# Reading the interface between a minibinder and a peroxiredoxin

The target is a peroxiredoxin from bacterial candidate phyla: MSGGAGVSGEAGSVPDTAPVVVLISADPRRSHRANEAMRIGLGVVAGENDVTFVLTGPGVHLLDADTDELVDGDDIARFRANLRALGIPFHVEADAIPSDADWNADRHEVVPITRERIAELVRQGRRFLAF

The starting binder has 73 residues: MDKFEYSAIRAIFGDEVSDEVFKELVDELAKKPGATFKDFLEFVANQLEKLLKEGKVSDDAKYQVEIIREALQ

Predicted complex (target, then binder):
Amino acid sequence: MSGGAGVSGEAGSVPDTAPVVVLISADPRRSHRANEAMRIGLGVVAGENDVTFVLTGPGVHLLDADTDELVDGDDIARFRANLRALGIPFHVEADAIPSDADWNADRHEVVPITRERIAELVRQGRRFLAF
Amino acid sequence: MDKFEYSAIRAIFGDEVSDEVFKELVDELAKKPGATFKDFLEFVANQLEKLLKEGKVSDDAKYQVEIIREALQ
Repeated sequence: MSGGAGVSGEAGSVPDTAPVVVLISADPRRSHRANEAMRIGLGVVAGENDVTFVLTGPGVHLLDADTDELVDGDDIARFRANLRALGIPFHVEADAIPSDADWNADRHEVVPITRERIAELVRQGRRFLAF
Repeated sequence: MDKFEYSAIRAIFGDEVSDEVFKELVDELAKKPGATFKDFLEFVANQLEKLLKEGKVSDDAKYQVEIIREALQ
């Protein structure tokens, strides 16, 4: 049985080149996990992998303009700037987007998606990290 | 267990649980050679649900469980 080779959709091991989905649900206002997701995700990007960053639930606060209110906010601001420079968007759960005018006031690229579409990205990504 | 699965378990659980619990998670996953990606997702969801009930991970992990369960449908 092949553990590290041979892949079709949902069967067998996932190849090292499969796209990576990074799902972020941790609230950066009270958790370091969202920053860790950014750090690890950028490391994966640097390794020439396709990475999709997905913000769900309270993870959407990763895009709050006032990074001083976020745990490790200086690092978050730096990682967001790096993703912007690389042209990499955030896929964001539409129903979780705050009505606050200051949310994403820095205008990072956002692709709003439904929860159902997020589930499909996870299933299709074949490599999955969650924070 | 392949190299990416180990890295994923480290990312998802590594700072959330004790070293002893983490070792148990790795050992349990290693018992399933040839597991599919769906098997991996189910393993992650099952362990997160257990840890949520035990109060050992942030409540924010519930969003991960909900999405993984929908992906498994």

The site centers on the target's strand from R127 to F131, which offers hydrophobic side chains and exposed backbone. Around it lie a helix bearing R33 and E36, loops around S25 and P58, and a helical stretch from R115 to R123. The binder meets this surface with helices 1, 3 and 4.

Every structure and outcome here comes from a computational prediction, not an experiment. Each candidate is made from, and compared with, the best design so far, called the baseline.

## The polar rim and the S25 loop

The first candidate carries D15S and Q64T. In binder helix 1, D15 sits near the target's like-charged E36. In helix 4, Q64 touches the target's A130 and hydrogen-bonds to S25 and the F131 backbone. The pair is predicted to strengthen binding and becomes the baseline. S15 hydrogen-bonds to R33 and E36, while T64 keeps the S25 bond and trades its other contacts for L23. Relief of charge repulsion and a snug fit for threonine are both plausible causes.

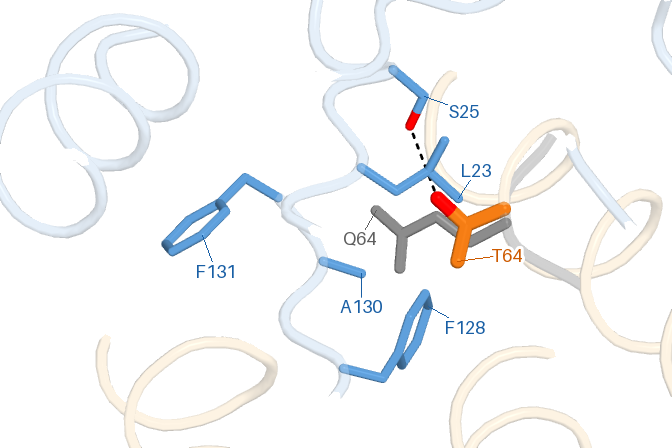
Q64T beside target L23, S25, A130 and F131, with the old side chain gray, the new one orange and target residues blue. Dashes in these pictures mark polar contacts in a single prediction; a bond that most other predictions lack is treated as absent in the text.

Next come I12V and D60W. I12, in helix 1, touches the target's A130 and bonds through its backbone to R33. D60, in helix 4, hydrogen-bonds to the target's S25 and D27 and forms a salt bridge with R30. Predicted affinity falls sharply. V12 keeps its contacts, but W60 gives up the D27 and R30 interactions, and the T64 bond to S25 disappears. A bulky ring probably disrupts a polar network suited to aspartate.

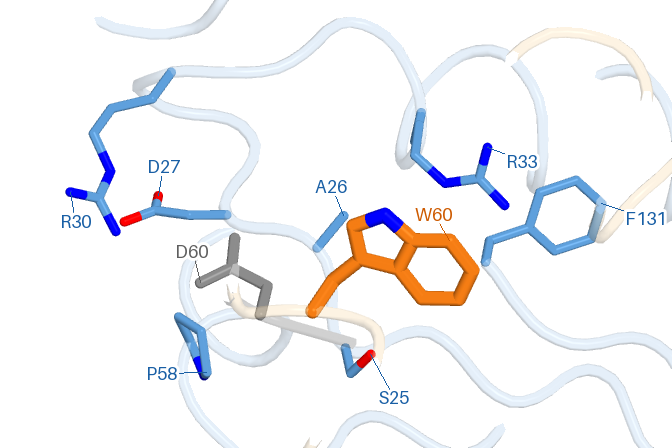
D60W among target S25, A26, D27, R30 and R33.

## The central strand and its flanks

F37L and T64M change helices 3 and 4. F37 lies against the target's R126, R127 and F128, and T64 against L23 and S25. This candidate is predicted to bind much more weakly. L37 reaches only G125, and M64 shifts to A130 and F131. Methionine cannot replace threonine's hydrogen bond to S25, which may be costly, though the two mutations are not separated.

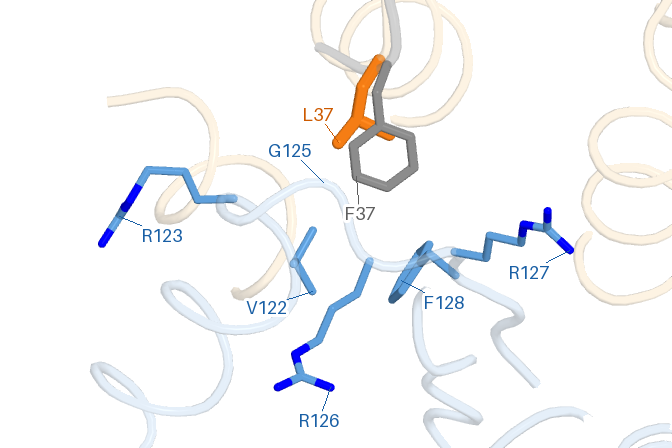
F37L near target G125, R126, R127 and F128.

A11I and E70L enlarge a helix 1 residue touching the target's F131 and uncharge a helix 4 residue touching A119. Predicted affinity holds steady, so the baseline stays. I11 adds contacts with the target's I40 and L129, L70 moves to R115, and binder S15 loses its bond to E36. Extra hydrophobic contact is not automatically a gain.

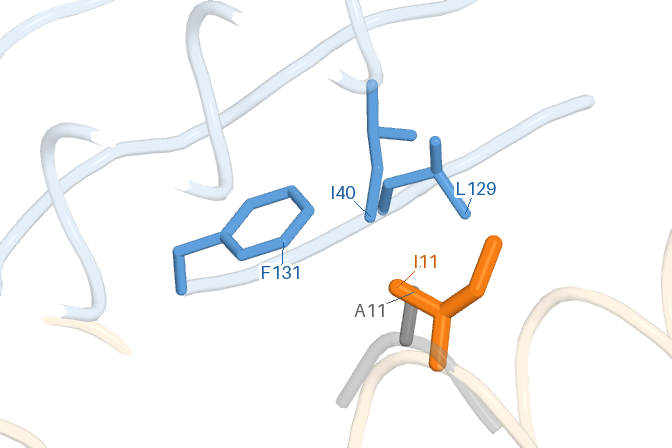
A11I beside target I40, L129 and F131.

Consider L41M with E66Q. L41, in helix 3, rests on the target's V122 and F128, and E66, in helix 4, forms a salt bridge with R115. These mutations are predicted to weaken binding. M41 only grazes its partners, and Q66 touches R115 without a charge to pair with it. Looser packing, the lost bridge or both could be responsible.

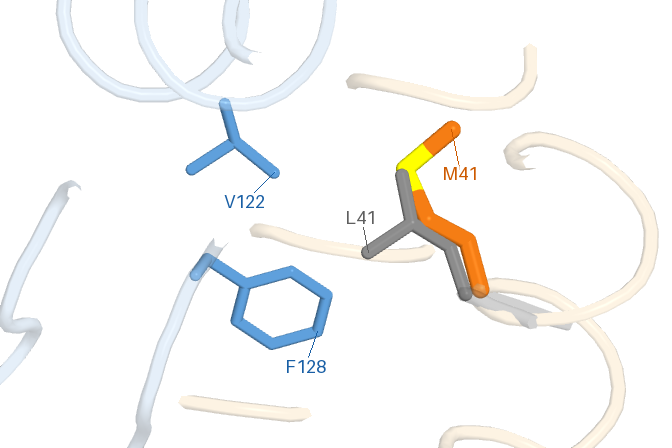
L41M next to target V122 and F128.

F4I and S15E both lie in helix 1, where F4 covers the target's V20, R127 and L129, and S15 bonds to R33 and E36. The result is a large drop in predicted affinity. I4 retains only R127, and E15, despite a hydrogen bond to H32, puts negative charge back beside E36. Lost packing and renewed repulsion may add up.

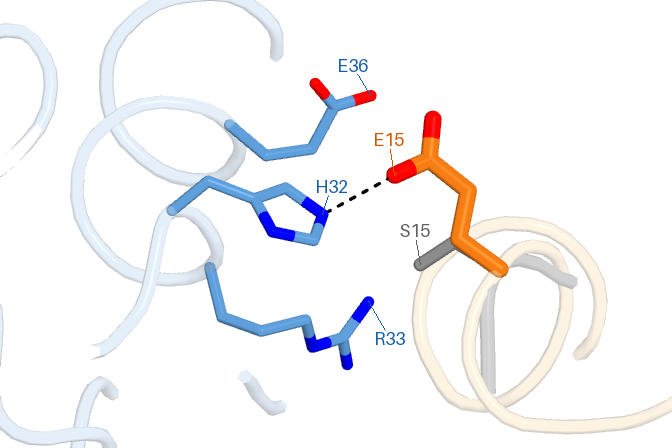
S15E facing target H32, R33 and E36.

In A8T with E70K, the first mutation alters a helix 1 residue that only brushes the target's F128 and L129, and the second reverses the charge next to A119. The candidate is predicted to bind more weakly. Yet T8 hydrogen-bonds to the F128 backbone, and K70 forms a salt bridge with E116. The cost may lie elsewhere, since binder S15, F37 and T64 lose contact with E36, R127 and L23, respectively.

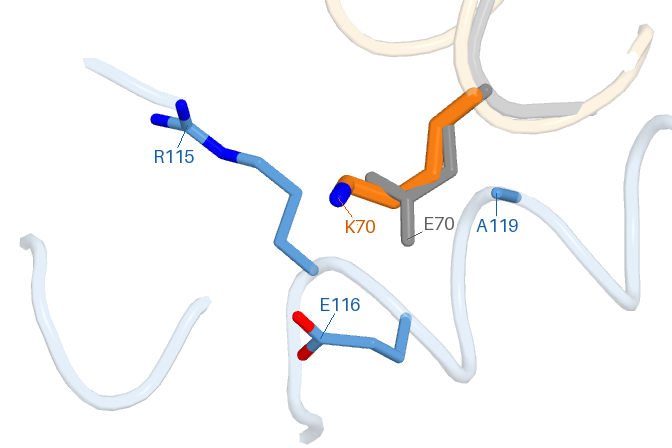
E70K alongside target R115, E116 and A119.

F4A and F37T replace the binder rings that cover the target's V20, R127 and L129 and its R126 to F128 stretch. Predicted affinity falls. A4 touches only R127, and T37 makes no lasting contact, so these side chains are probably too short to cover the strand.

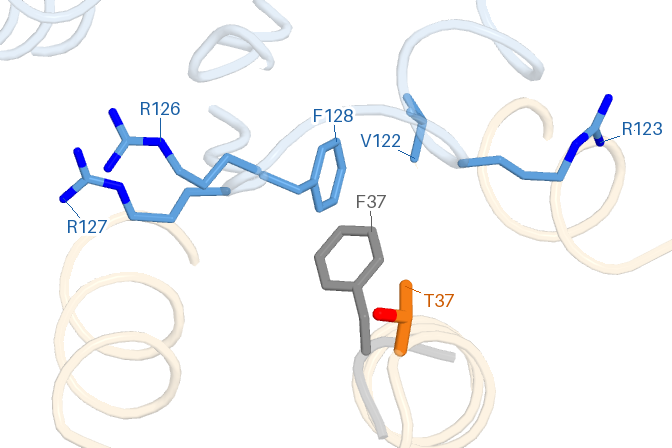
F37T near target R126, R127 and F128.

F40Y adds a hydroxyl to a helix 3 residue that skims the target's F128, while E70S shortens the side chain over A119. Together they are predicted to weaken binding. Y40 leans on F128 and hydrogen-bonds to its backbone, but S70 hardly reaches A119. The new bond may not repay the cost of burying a hydroxyl or of losing contact at position 70.

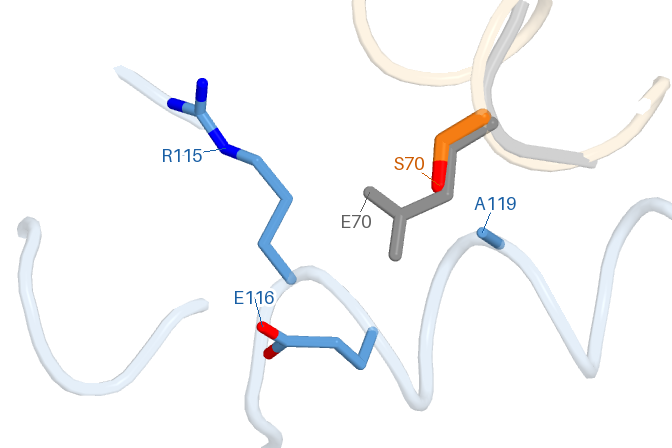
E70S beside target R115, E116 and A119.

## The faces of helices 4 and 1

Y63H and A71V sit in helix 4. Y63 lies on the target's G57 and P58, and A71 on A119, V122 and R123. Binding is predicted to be far weaker. Both new residues keep those partners, and they add hydrogen bonds, H63 to R115 and the V71 backbone to R123. However, binder F37 loses R127 and L41 loses V122. Valine may crowd a tight spot, or histidine may cover proline less well; the contacts do not settle it.

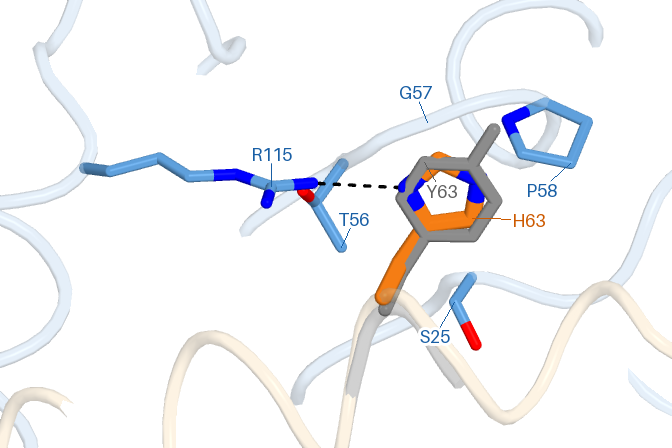
Y63H with target G57, P58 and R115.

Near the binder's N-terminus, D2E changes a loop residue with no stable target contact, and F4P removes the ring over the target's V20, R127 and L129. This design is predicted to bind more weakly. Neither new residue engages the target, and the missing ring is the likeliest explanation.

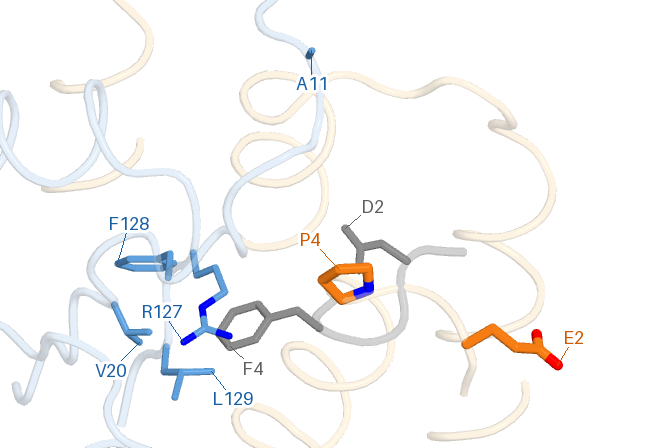
F4P and D2E, with target V20, R127, F128 and L129.

A11I returns, now with I68L in helix 4; the old residues touch the target's F131 and F128, respectively. Predicted binding is essentially unchanged. I11 again reaches the target's I40 and L129, binder S15 again loses E36, and L68 stays on F128. Both positions seem to tolerate these aliphatic swaps.

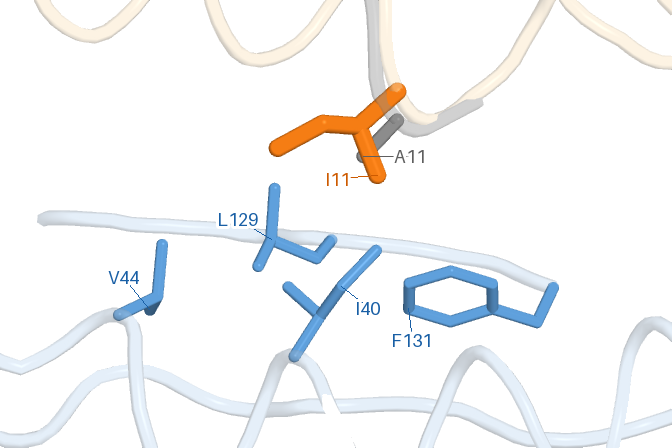
A11I among target I40, V44, L129 and F131.

F4W enlarges the ring on the target's V20, R127 and L129, while L41V shortens the side chain on V122 and F128. The candidate is predicted to bind about as tightly as the baseline. W4 keeps the same partners, and V41 retains only F128. Since isoleucine, alanine and proline all shed contacts at position 4, a broad aromatic face seems to suit it.

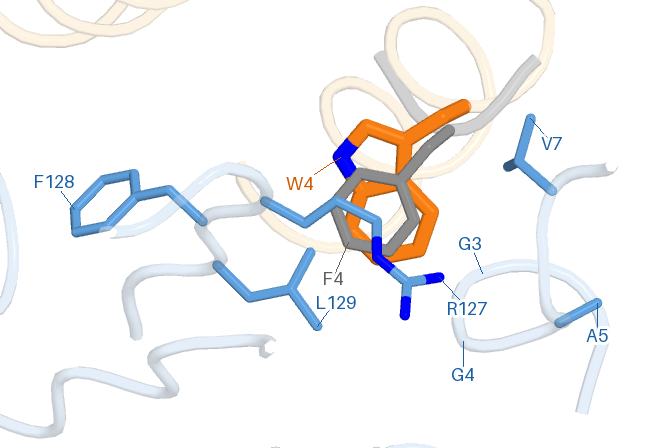
F4W near target R127, F128 and L129.

E16Q and E70L remove negative charges from the binder. E16 forms a salt bridge with the target's R33, and E70 touches A119. Predicted affinity barely moves. Q16 still lies against R33, and L70 turns to R115, suggesting that neither charge is essential.

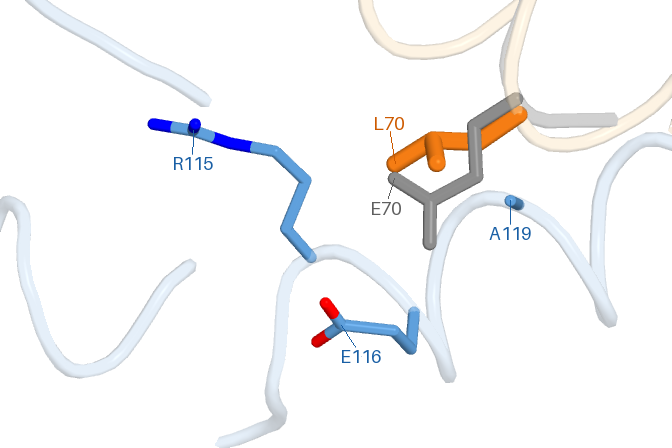
E70L next to target R115, E116 and A119.

F37L reappears with Y63F, changing the rings on the target's R126 to F128 stretch and on G57 and P58. There is no appreciable change in predicted affinity. F63 keeps its partners, so the hydroxyl looks dispensable. L37 makes only glancing contacts, while binder D2 gains a salt bridge with R127. That leucine is tolerated here points toward T64M as the main liability in the earlier pairing.

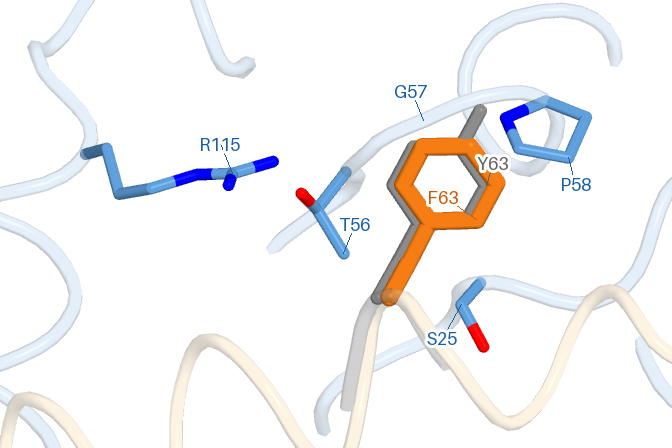
Y63F beside target T56, G57 and P58.

## The arginine-bearing edges

S15G and E16D shorten neighboring binder residues, one hydrogen-bonded to the target's R33 and E36, the other lying along R33 in a salt bridge. They are predicted to weaken binding. G15 has no side chain to bond with, and D16 keeps the bridge but loses the packing. A looser hold on R33, perhaps with added flexibility from glycine, is a reasonable explanation.

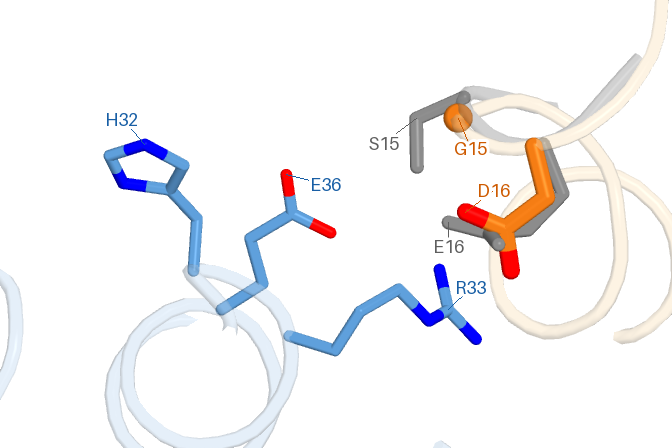
S15G and E16D facing target H32, R33 and E36.

E16K and E66D alter the binder's salt bridges to the target's R33 and R115, respectively. Predicted affinity falls. D66 preserves its bridge, whereas K16 sets a positive charge against R33, and binder S15 loses E36. As neutral glutamine was tolerated at position 16, repulsion is a likelier cause than the missing bridge.

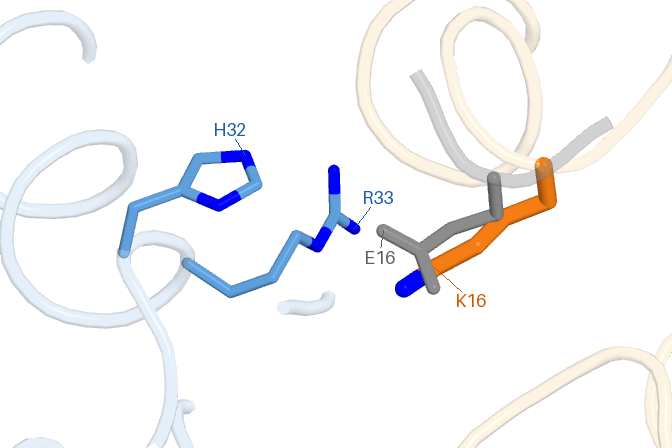
E16K near target H32 and R33.

F37H comes with I68L. F37 covers the target's R126 to F128, and I68 touches F128. This candidate is predicted to bind more tightly, and both mutations enter the baseline. H37 stays against R127 and hydrogen-bonds to the backbone of V122 and G125, while L68 remains on F128. Binder D2 also bridges to R127 and F40 settles on F128, though S15 loses E36. Histidine plausibly satisfies exposed backbone where the target's helix ends. I68L made no evident difference alongside A11I, but F37H is not tested alone.

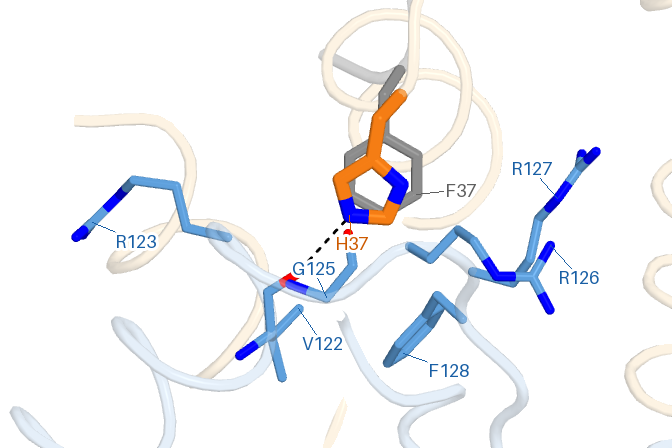
F37H with target V122, G125, R127 and F128.

G34D and S58D put acids at binder loop positions that have no persistent target contact. Predicted affinity stays level, and neither is kept. D34 remains unengaged, while D58 forms a salt bridge with the target's R30. That bridge may add little because binder D60 already pairs with this arginine.

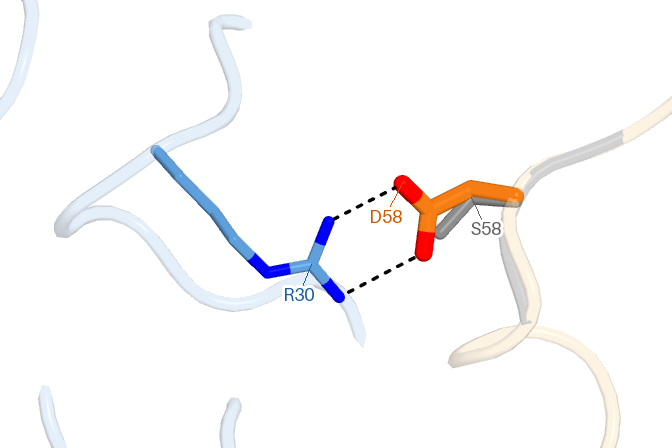
S58D beside target R30.

## The whole interface

The best design carries D15S, F37H, Q64T and I68L. It has a confidently modelled interface and is predicted to bind more tightly than the start.

Its sequence is: MDKFEYSAIRAIFGSEVSDEVFKELVDELAKKPGATHKDFLEFVANQLEKLLKEGKVSDDAKYTVEILREALQ

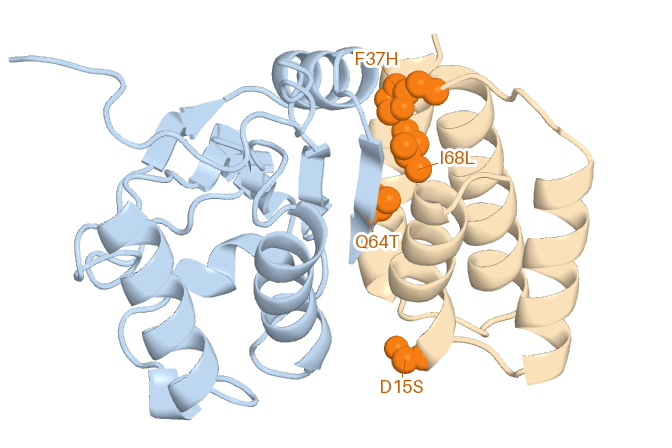
The final complex, with the target pale blue, the binder pale orange and side chains that differ from the start as orange spheres.

The predictions favor a hydrophobic center edged with well-placed polar groups. At the center, they favor an aromatic residue at binder position 4 over the target's R127 and L129, and aliphatic residues at 41 and 68 on F128. I12 and I67, on the target's A130 and L23, complete this surface. Position 37 does best with histidine bonding to the target's backbone, 63 with tyrosine or phenylalanine over P58, and 71 with alanine.

At the edges, the favored binder has aspartate at 60 and threonine at 64 to hold the target's S25 loop, serine at 15, glutamate or glutamine at 16 along R33, and glutamate at 66 facing R115. Because the mutations come in pairs, each preference is an inference. The predictions argue against bulk at 60 and 64, small residues at 4, negative charge beside the target's E36 and positive charge beside R33. They also give little reason to add a hydrogen bond or salt bridge at the expense of existing packing.